Researcher: The target is a bacterial acyl-CoA thioesterase, and the binder is a 91-residue minibinder.

Target sequence: MKDTDTHTLPTKAPTLRVIPMPANTNAEGDIFGGWVLSQMDLAGASKAYERVGQRIVTVGVDKMNFHRPIFVGDEVSFYTDIQRVGNTSISIYVEVWAKHRLKTEHRLVAEGVYTFVALDMDRQPAKIRS

Starting binder: GKKGTYKVSLTRFSPSDLTEEELRKMARELIEAGEKEQGVKVSEKDKERLTDLAVQALSQPGRVINFTFEEEDPLLASILFKAIMAMFPFN

A model of the two together, with the target as the first chain:
Amino acid sequence: MKDTDTHTLPTKAPTLRVIPMPANTNAEGDIFGGWVLSQMDLAGASKAYERVGQRIVTVGVDKMNFHRPIFVGDEVSFYTDIQRVGNTSISIYVEVWAKHRLKTEHRLVAEGVYTFVALDMDRQPAKIRS
Amino acid sequence: GKKGTYKVSLTRFSPSDLTEEELRKMARELIEAGEKEQGVKVSEKDKERLTDLAVQALSQPGRVINFTFEEEDPLLASILFKAIMAMFPFN
Repeated sequence: MKDTDTHTLPTKAPTLRVIPMPANTNAEGDIFGGWVLSQMDLAGASKAYERVGQRIVTVGVDKMNFHRPIFVGDEVSFYTDIQRVGNTSISIYVEVWAKHRLKTEHRLVAEGVYTFVALDMDRQPAKIRS
Repeated sequence: GKKGTYKVSLTRFSPSDLTEEELRKMARELIEAGEKEQGVKVSEKDKERLTDLAVQALSQPGRVINFTFEEEDPLLASILFKAIMAMFPFN
């Protein structure tokens, strides 16, 4: 893991792009951290499901870092990469970038590694297809 | 063998203003909500165990939480994970 100032905006399309609403903020306009974590979970799950093709559940997060705040009206983009595919689990790196609508500068907001487990119809761990 | 090892590693955790008793009550309610959401029955023993783990994770001092746990049932692991995340303040 490198220092935060070495991250660059991904050149690929984001997995999720959202504009947070006032309902997602505290009285001072700061986006509630639970919202950010929930959106990262959704983006990670979307990427994991593409690879797995069956039910998954989130079971953990590692190396979660919040670098900068998000404000109402920011364009918030979630980028995902598969980090590891195990026998029944998959880990997804999620990187979150925000841009103020009136500026061109993007800033790194958060990053983390989400782990998901594939489940079969009986809700037991299932082997992830090759 | 069958146990998975799962990790919750978070930064920027603010110290909790809640007592351990308050954390335990909230964690238990979130564990039970997760049971309902997942459509499973979780034994009382497992609910108490998951509640203890959530309180342990959320009672850590400082701005970084590093919490590792073992669990055979990924649904129970997910219920615990989401309870911890729901109680985690940002900023």

What does the site look like?

Modeller: The binder's first strand pairs with a target strand at V61 and M64. Its third helix lies across target V57, V59 and L37, and its tail reaches target F32 and F66. All structures and binding effects here are computed estimates, untested by experiment. Each trial changes the running best binder, and only predicted improvements carry forward.

Researcher: With R12I and M85K, would the binder hold on more firmly?

Modeller: No, far less firmly, by prediction. Binder R12 has no steady contact, whereas M85, on the third helix, rests against target L37 and V61. The variant cannot be placed reliably. Burying a lysine's charge there may be costly, but the two changes are not separated.

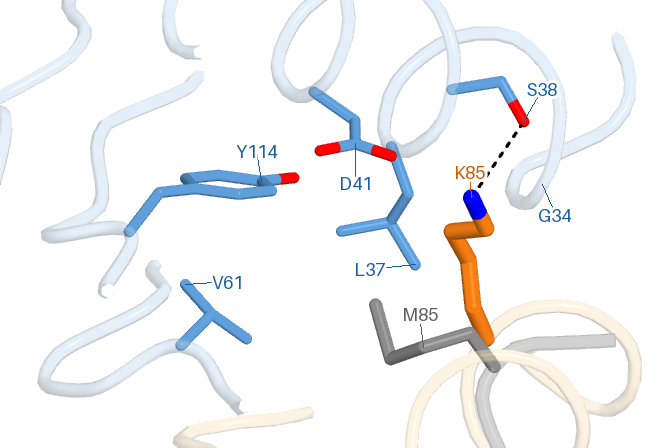
M85K near target L37, D41 and V61, with the old side chain gray, the new one orange and target residues blue. Throughout, dashed lines are the polar contacts of just the one model drawn; the text counts only contacts that most of the models share.

Researcher: What is the verdict on K7Q with S78G: tighter, looser or the same?

Modeller: Predicted looser. Binder K7 forms a salt bridge with target D62, while binder S78 touches target V57 and hydrogen-bonds to the backbone of T58. The new arrangement is uncertain, but glutamine lacks the charge and glycine the hydroxyl, so either loss could matter.

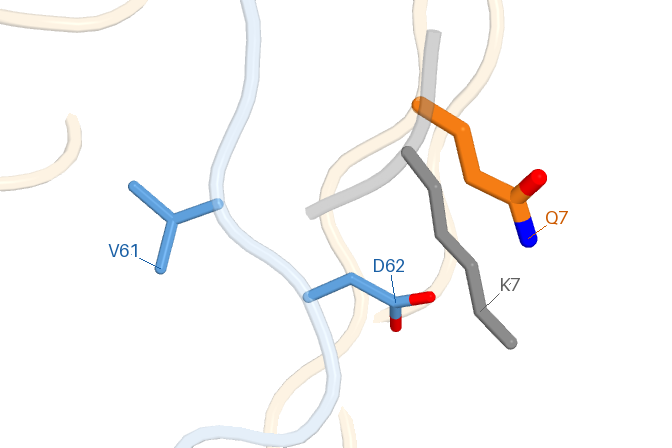
K7Q beside target V61 and D62.

Researcher: Are S9N and F88V worth keeping?

Modeller: Yes, predicted binding improves, and both carry forward. Binder N9 preserves the strand pairing and adds a hydrogen bond to target D62. In the tail, V88 gives up the phenylalanine's contact with target L37. The added bond may help, though neither change is tested alone.

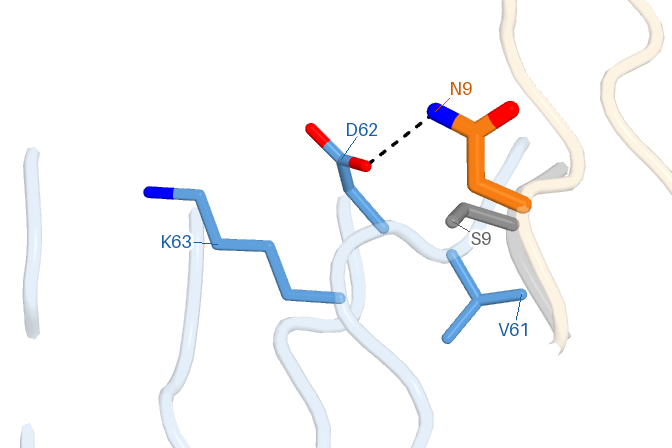
S9N beside target V61, D62 and K63.

Researcher: Are F81I and F90A likely to make the binder stickier?

Modeller: Yes, it is expected to be stickier, and both join the running best. Binder F81 spans target T58 through V61 and Y114, while I81 touches only target V59. Binder position 90 moves from target G33, L37 and F66 to N26, D30 and F32. Binder N9 also gains hydrogen bonds to the backbone of target K63. Perhaps the smaller side chains together let the binder settle differently.

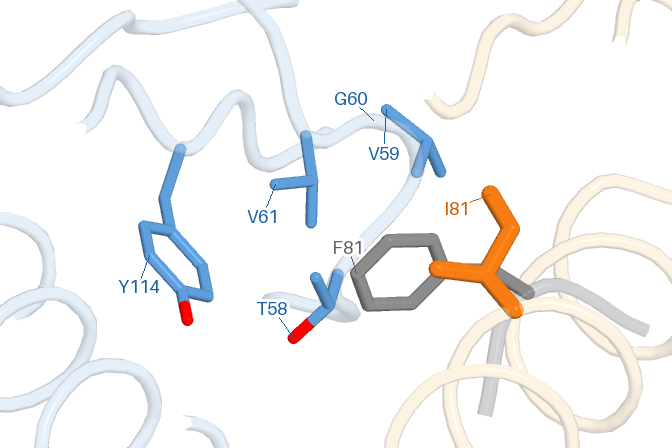
F81I beside target T58, V59, V61 and Y114.

Researcher: Would S78L give a firmer hold?

Modeller: No, the predicted hold is far weaker, and no dependable placement emerges. Leucine cannot reproduce a serine hydroxyl's bond to the backbone of target T58, and its branched bulk may crowd target V57.

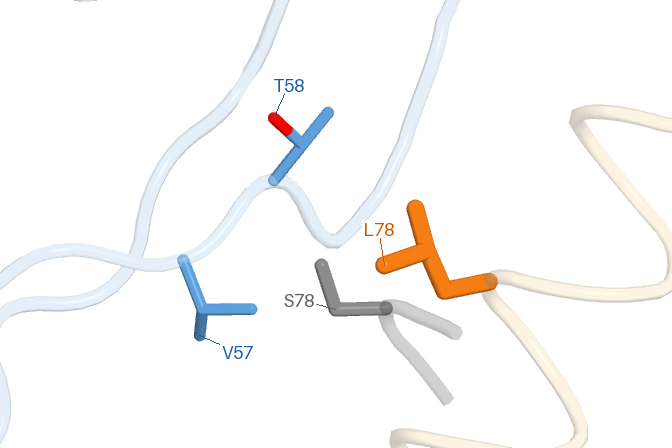
S78L beside target V57 and T58.

Researcher: Tighter, looser or the same for N9S with P74A?

Modeller: Far looser, as modelled. Binder S9 keeps the strand pairing but loses the side-chain bond to the backbone of target K63. On the third helix, P74 sits against target L119 and P125, whereas alanine only grazes target V57, V59 and L119. Proline may both fill that patch and steady the start of the helix.

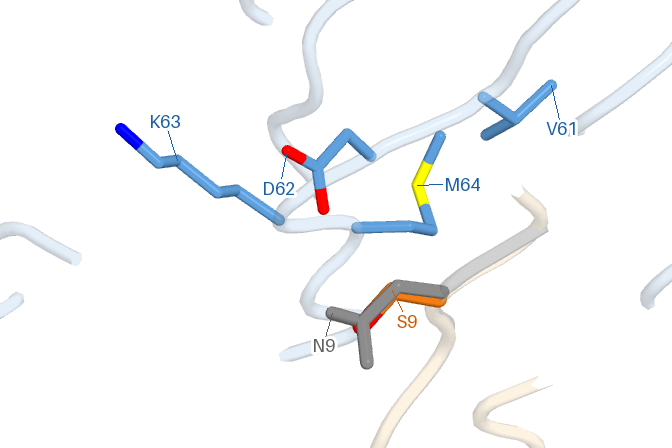
N9S along target V61 through M64.

Researcher: Would V40D and S78W be worth adopting?

Modeller: No, predicted binding declines sharply. Binder position 40 trades packing against target R123 for a salt bridge with it. Binder W78 touches target V57 and T58 but lacks serine's hydrogen bond, so the large ring may be a poor substitute.

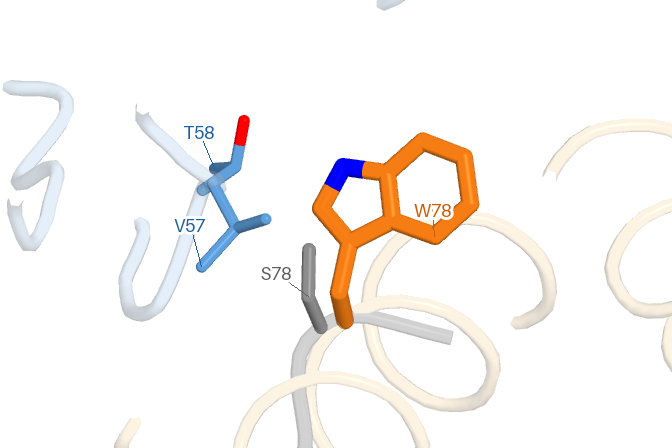
S78W beside target V57 and T58.

Researcher: Should M85F with V88H make it stickier?

Modeller: No, it is predicted to be much less sticky. Binder F85 retains most of methionine's neighbours, exchanging target D41 for T58. In the running best, V88 lies against target G33 and L37 and makes a backbone bond to G34, while histidine there reaches only target F32. Strand pairing also loosens at binder K7 and N9, suggesting that the rings together disturb the fit.

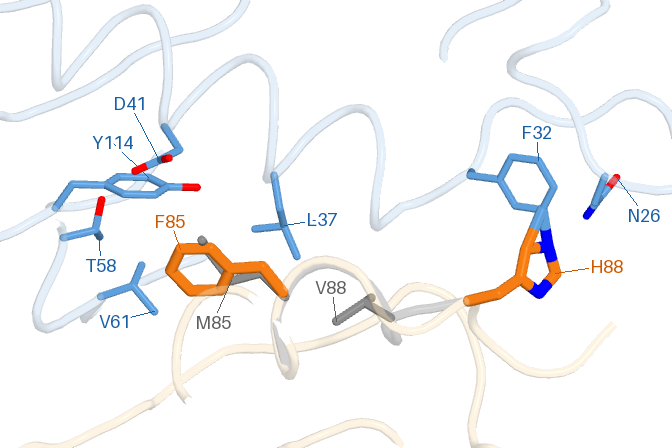
M85F and V88H near target F32, L37, V61 and Y114.

Researcher: Would the binder grip more firmly with F13D and M85Y?

Modeller: No, about as firmly as before in the prediction, so neither is kept. Aspartate at binder position 13 loses the contacts with target F66 and R68. Binder Y85 stays against target L37 and V61, exchanges Y114 for S38, and hydrogen-bonds to D41. Both changes could be neutral, or their effects could cancel.

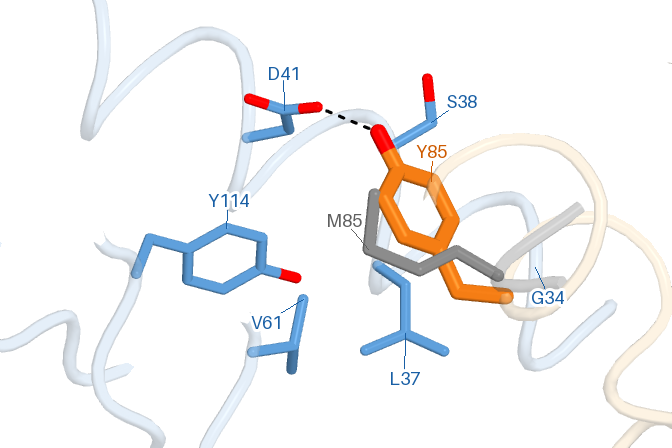
M85Y near target L37, S38, D41 and V61.

Researcher: And the verdict on M85Y paired with N9K?

Modeller: Computed binding is looser. Binder Y85 makes the same contacts as in the previous trial, but K9 loses asparagine's bonds to the backbone of target K63. That points toward the lysine without isolating it.

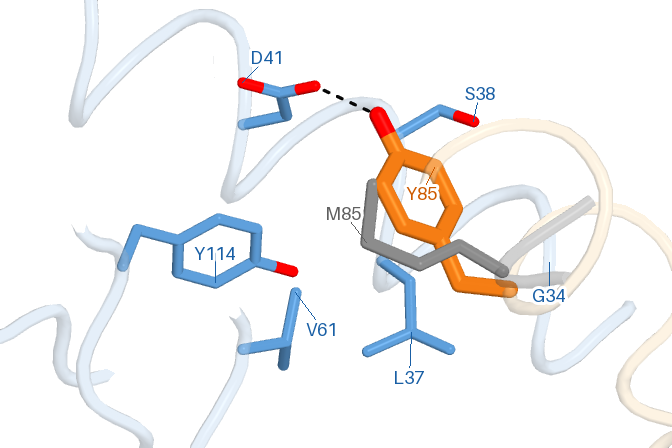
M85Y among target L37, D41, V61 and Y114.

Researcher: Is V40D worth keeping by itself?

Modeller: No, predicted binding declines. Valine in this binder loop leans on target R123, and aspartate keeps that contact while adding salt bridges to target R55 and R123. Such bridges may not repay the cost of stripping water from the charges. The drop is smaller than with S78W included, suggesting the tryptophan does harm of its own.

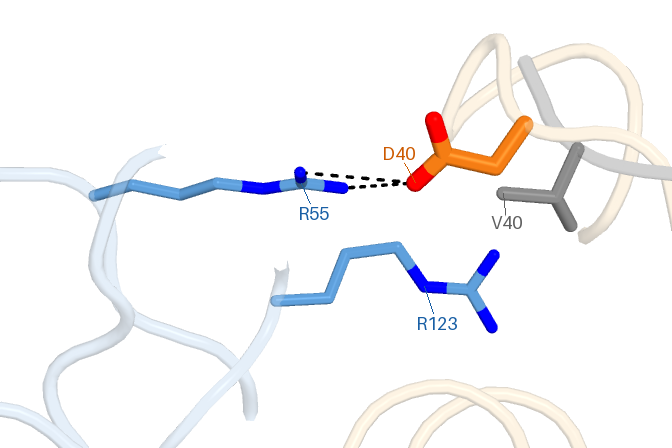
V40D beside target R55 and R123.

Researcher: Are L10H and A90E likely to add stickiness?

Modeller: No, the variant is expected to be far less sticky. Binder H10 touches target M64 as leucine does, but is more polar. Binder A90 fits against target N26, D30 and F32, whereas glutamate brings a negative charge close to target D30. Repulsion is a plausible contributor, and binder N9 also loses its bonds to target K63.

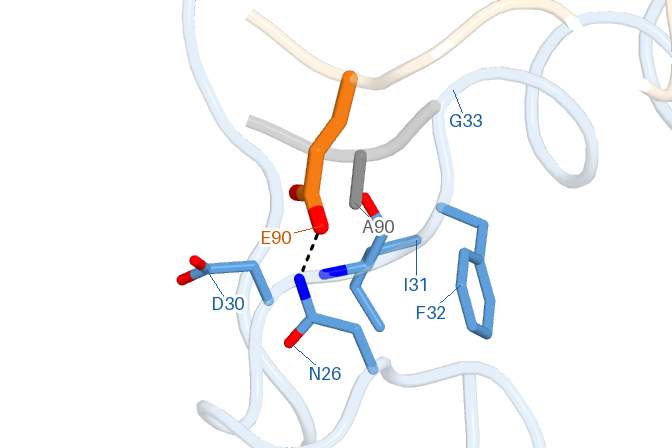
A90E near target N26, D30 and F32.

Researcher: Would N9W with S78H hold the target more firmly?

Modeller: No, less firmly, by prediction. Binder W9 keeps the strand pairing and touches target K63, but loses the side-chain bond to it. Binder H78 retains the contact with target V57 and the bond to T58. The cost may lie in the lost asparagine bond or in added bulk at either position.

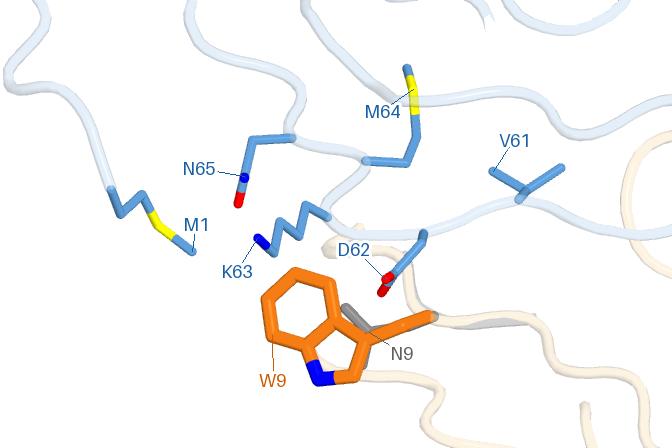
N9W along target V61 through N65.

Researcher: What is your verdict on M85R with V88Y?

Modeller: Far looser in the prediction, with no trustworthy bound arrangement. Arginine brings charge to methionine's largely nonpolar site by target L37, V61 and Y114, and tyrosine adds bulk where valine lies close to target G33. Either could be responsible.

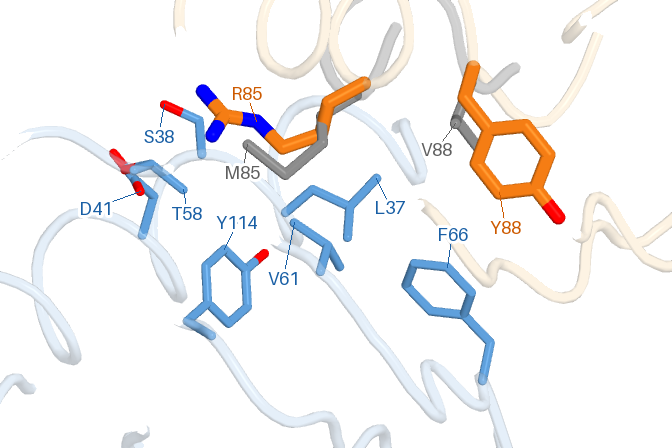
M85R and V88Y near target L37, D41, V61 and F66.

Researcher: Do L10I and P74V merit keeping?

Modeller: No, modelled binding declines. Binder I10 still touches target M64, while binder V74 keeps target P125 and swaps L119 for V117. The bonds from binder N9 to target K63 disappear, although others form elsewhere. Losing proline's rigid ring may shift the helix.

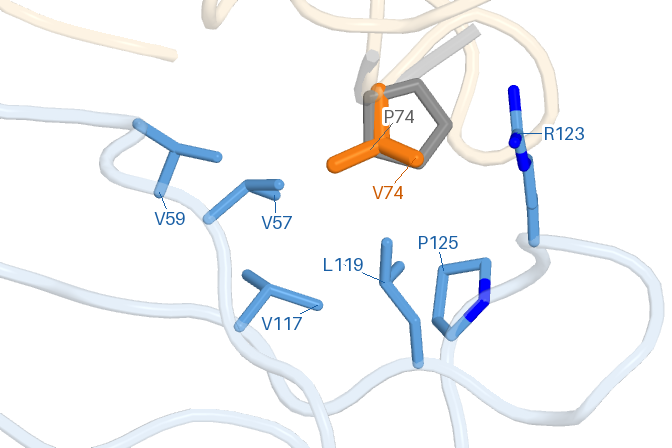
P74V near target V117, L119 and P125.

Researcher: Is V8L likely to make it stickier?

Modeller: No, less sticky, as computed. Leucine on the binder strand makes fuller contact with target V61, which valine only brushes. Binder T11 gains a bond to target M64, but binder N9 loses its bonds to target K63, and binder A90 leaves target D30. The longer side chain may nudge the strand out of its preferred position.

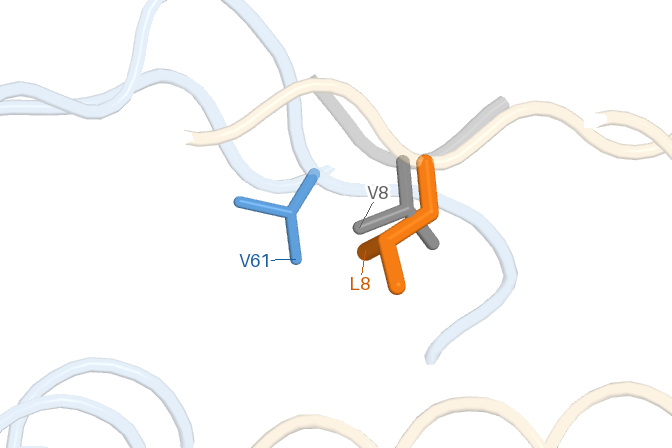
V8L beside target V61.

Researcher: Would F13P make the hold firmer?

Modeller: Yes, the predicted hold is firmer, and P13 enters the running best. Proline keeps the contact with target F66 and gives up R68. Binder V88 now also reaches target F66, and binder N91 bonds to the backbone of target R68, though binder M85 leaves target D41. Proline may stiffen the loop after the strand and make room for the tail.

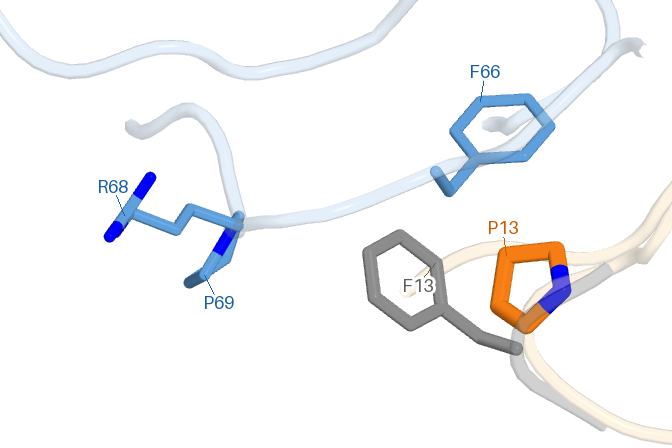
F13P near target F66, R68 and P69.

Researcher: Tighter, looser or the same with K41E?

Modeller: Predicted about the same, so the running best stays. Neither side chain at this binder loop position contacts the target steadily, which probably explains why reversing the charge matters so little.

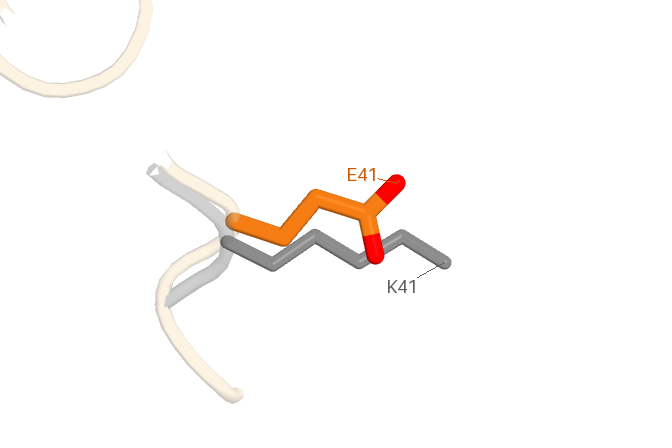
K41E, with no target residue close enough to be drawn.

Researcher: Are L10I and R12M worth keeping together?

Modeller: Yes, predicted binding improves, and both are kept. Binder I10 touches target V61 as well as M64, while binder position 12 only skims target F66 before and after. Binder M85 regains target D41, although binder K7 loses its salt bridge and N91 its bond to target R68. Isoleucine suits strands and may fit better, but it also appears in the unfavorable pairing with P74V, so it cannot take sole credit.

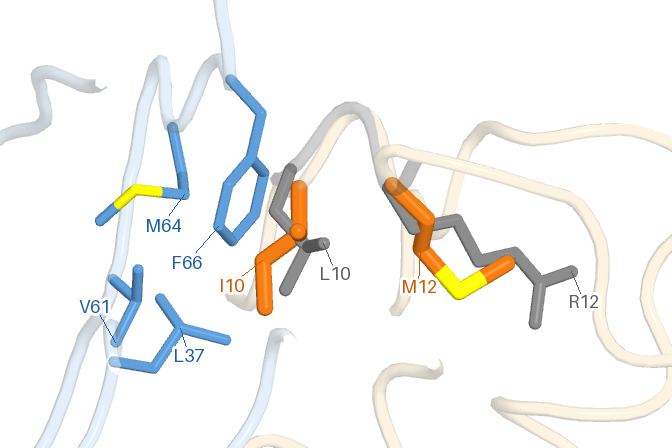
L10I and R12M near target V61, M64 and F66.

Researcher: Which design is best overall?

Modeller: The one carrying S9N, L10I, R12M, F13P, F81I, F88V and A90 in place of F90. It is predicted to bind far better than the start, with a confidently modelled interface.

Final binder: GKKGTYKVNITMPSPSDLTEEELRKMARELIEAGEKEQGVKVSEKDKERLTDLAVQALSQPGRVINFTFEEEDPLLASILIKAIMAMVPAN

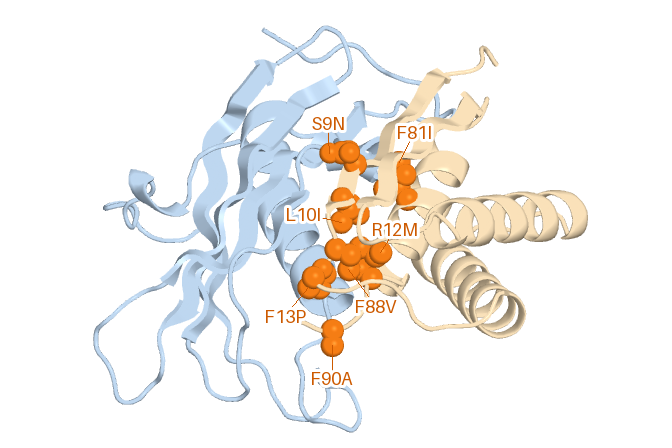
The final complex, with the target pale blue, the binder pale orange and side chains that differ from the start as orange spheres.

Researcher: What does this target want from a binder?

Modeller: The predictions favor a strand paired with target V61 through M64, with asparagine at binder position 9 to bond to the target backbone, valine at 8, a nonpolar side chain at 10 and proline just beyond at 13. On the binder's third helix, they favor P74 against target L119 and P125, a small S78 bonding to target T58, and an uncharged, largely nonpolar residue such as M85 against target L37 and V61. The favored binder also has I81, V88 and A90 in place of phenylalanines, though each comes from a paired change.

They disfavor leucine at binder position 8, aspartate at 40 and bulk at 78. Paired trials also caution against positive charge at binder position 85, histidine or tyrosine at 88, and an acid at 90 beside target D30. An added salt bridge or a larger side chain does not by itself improve predicted binding.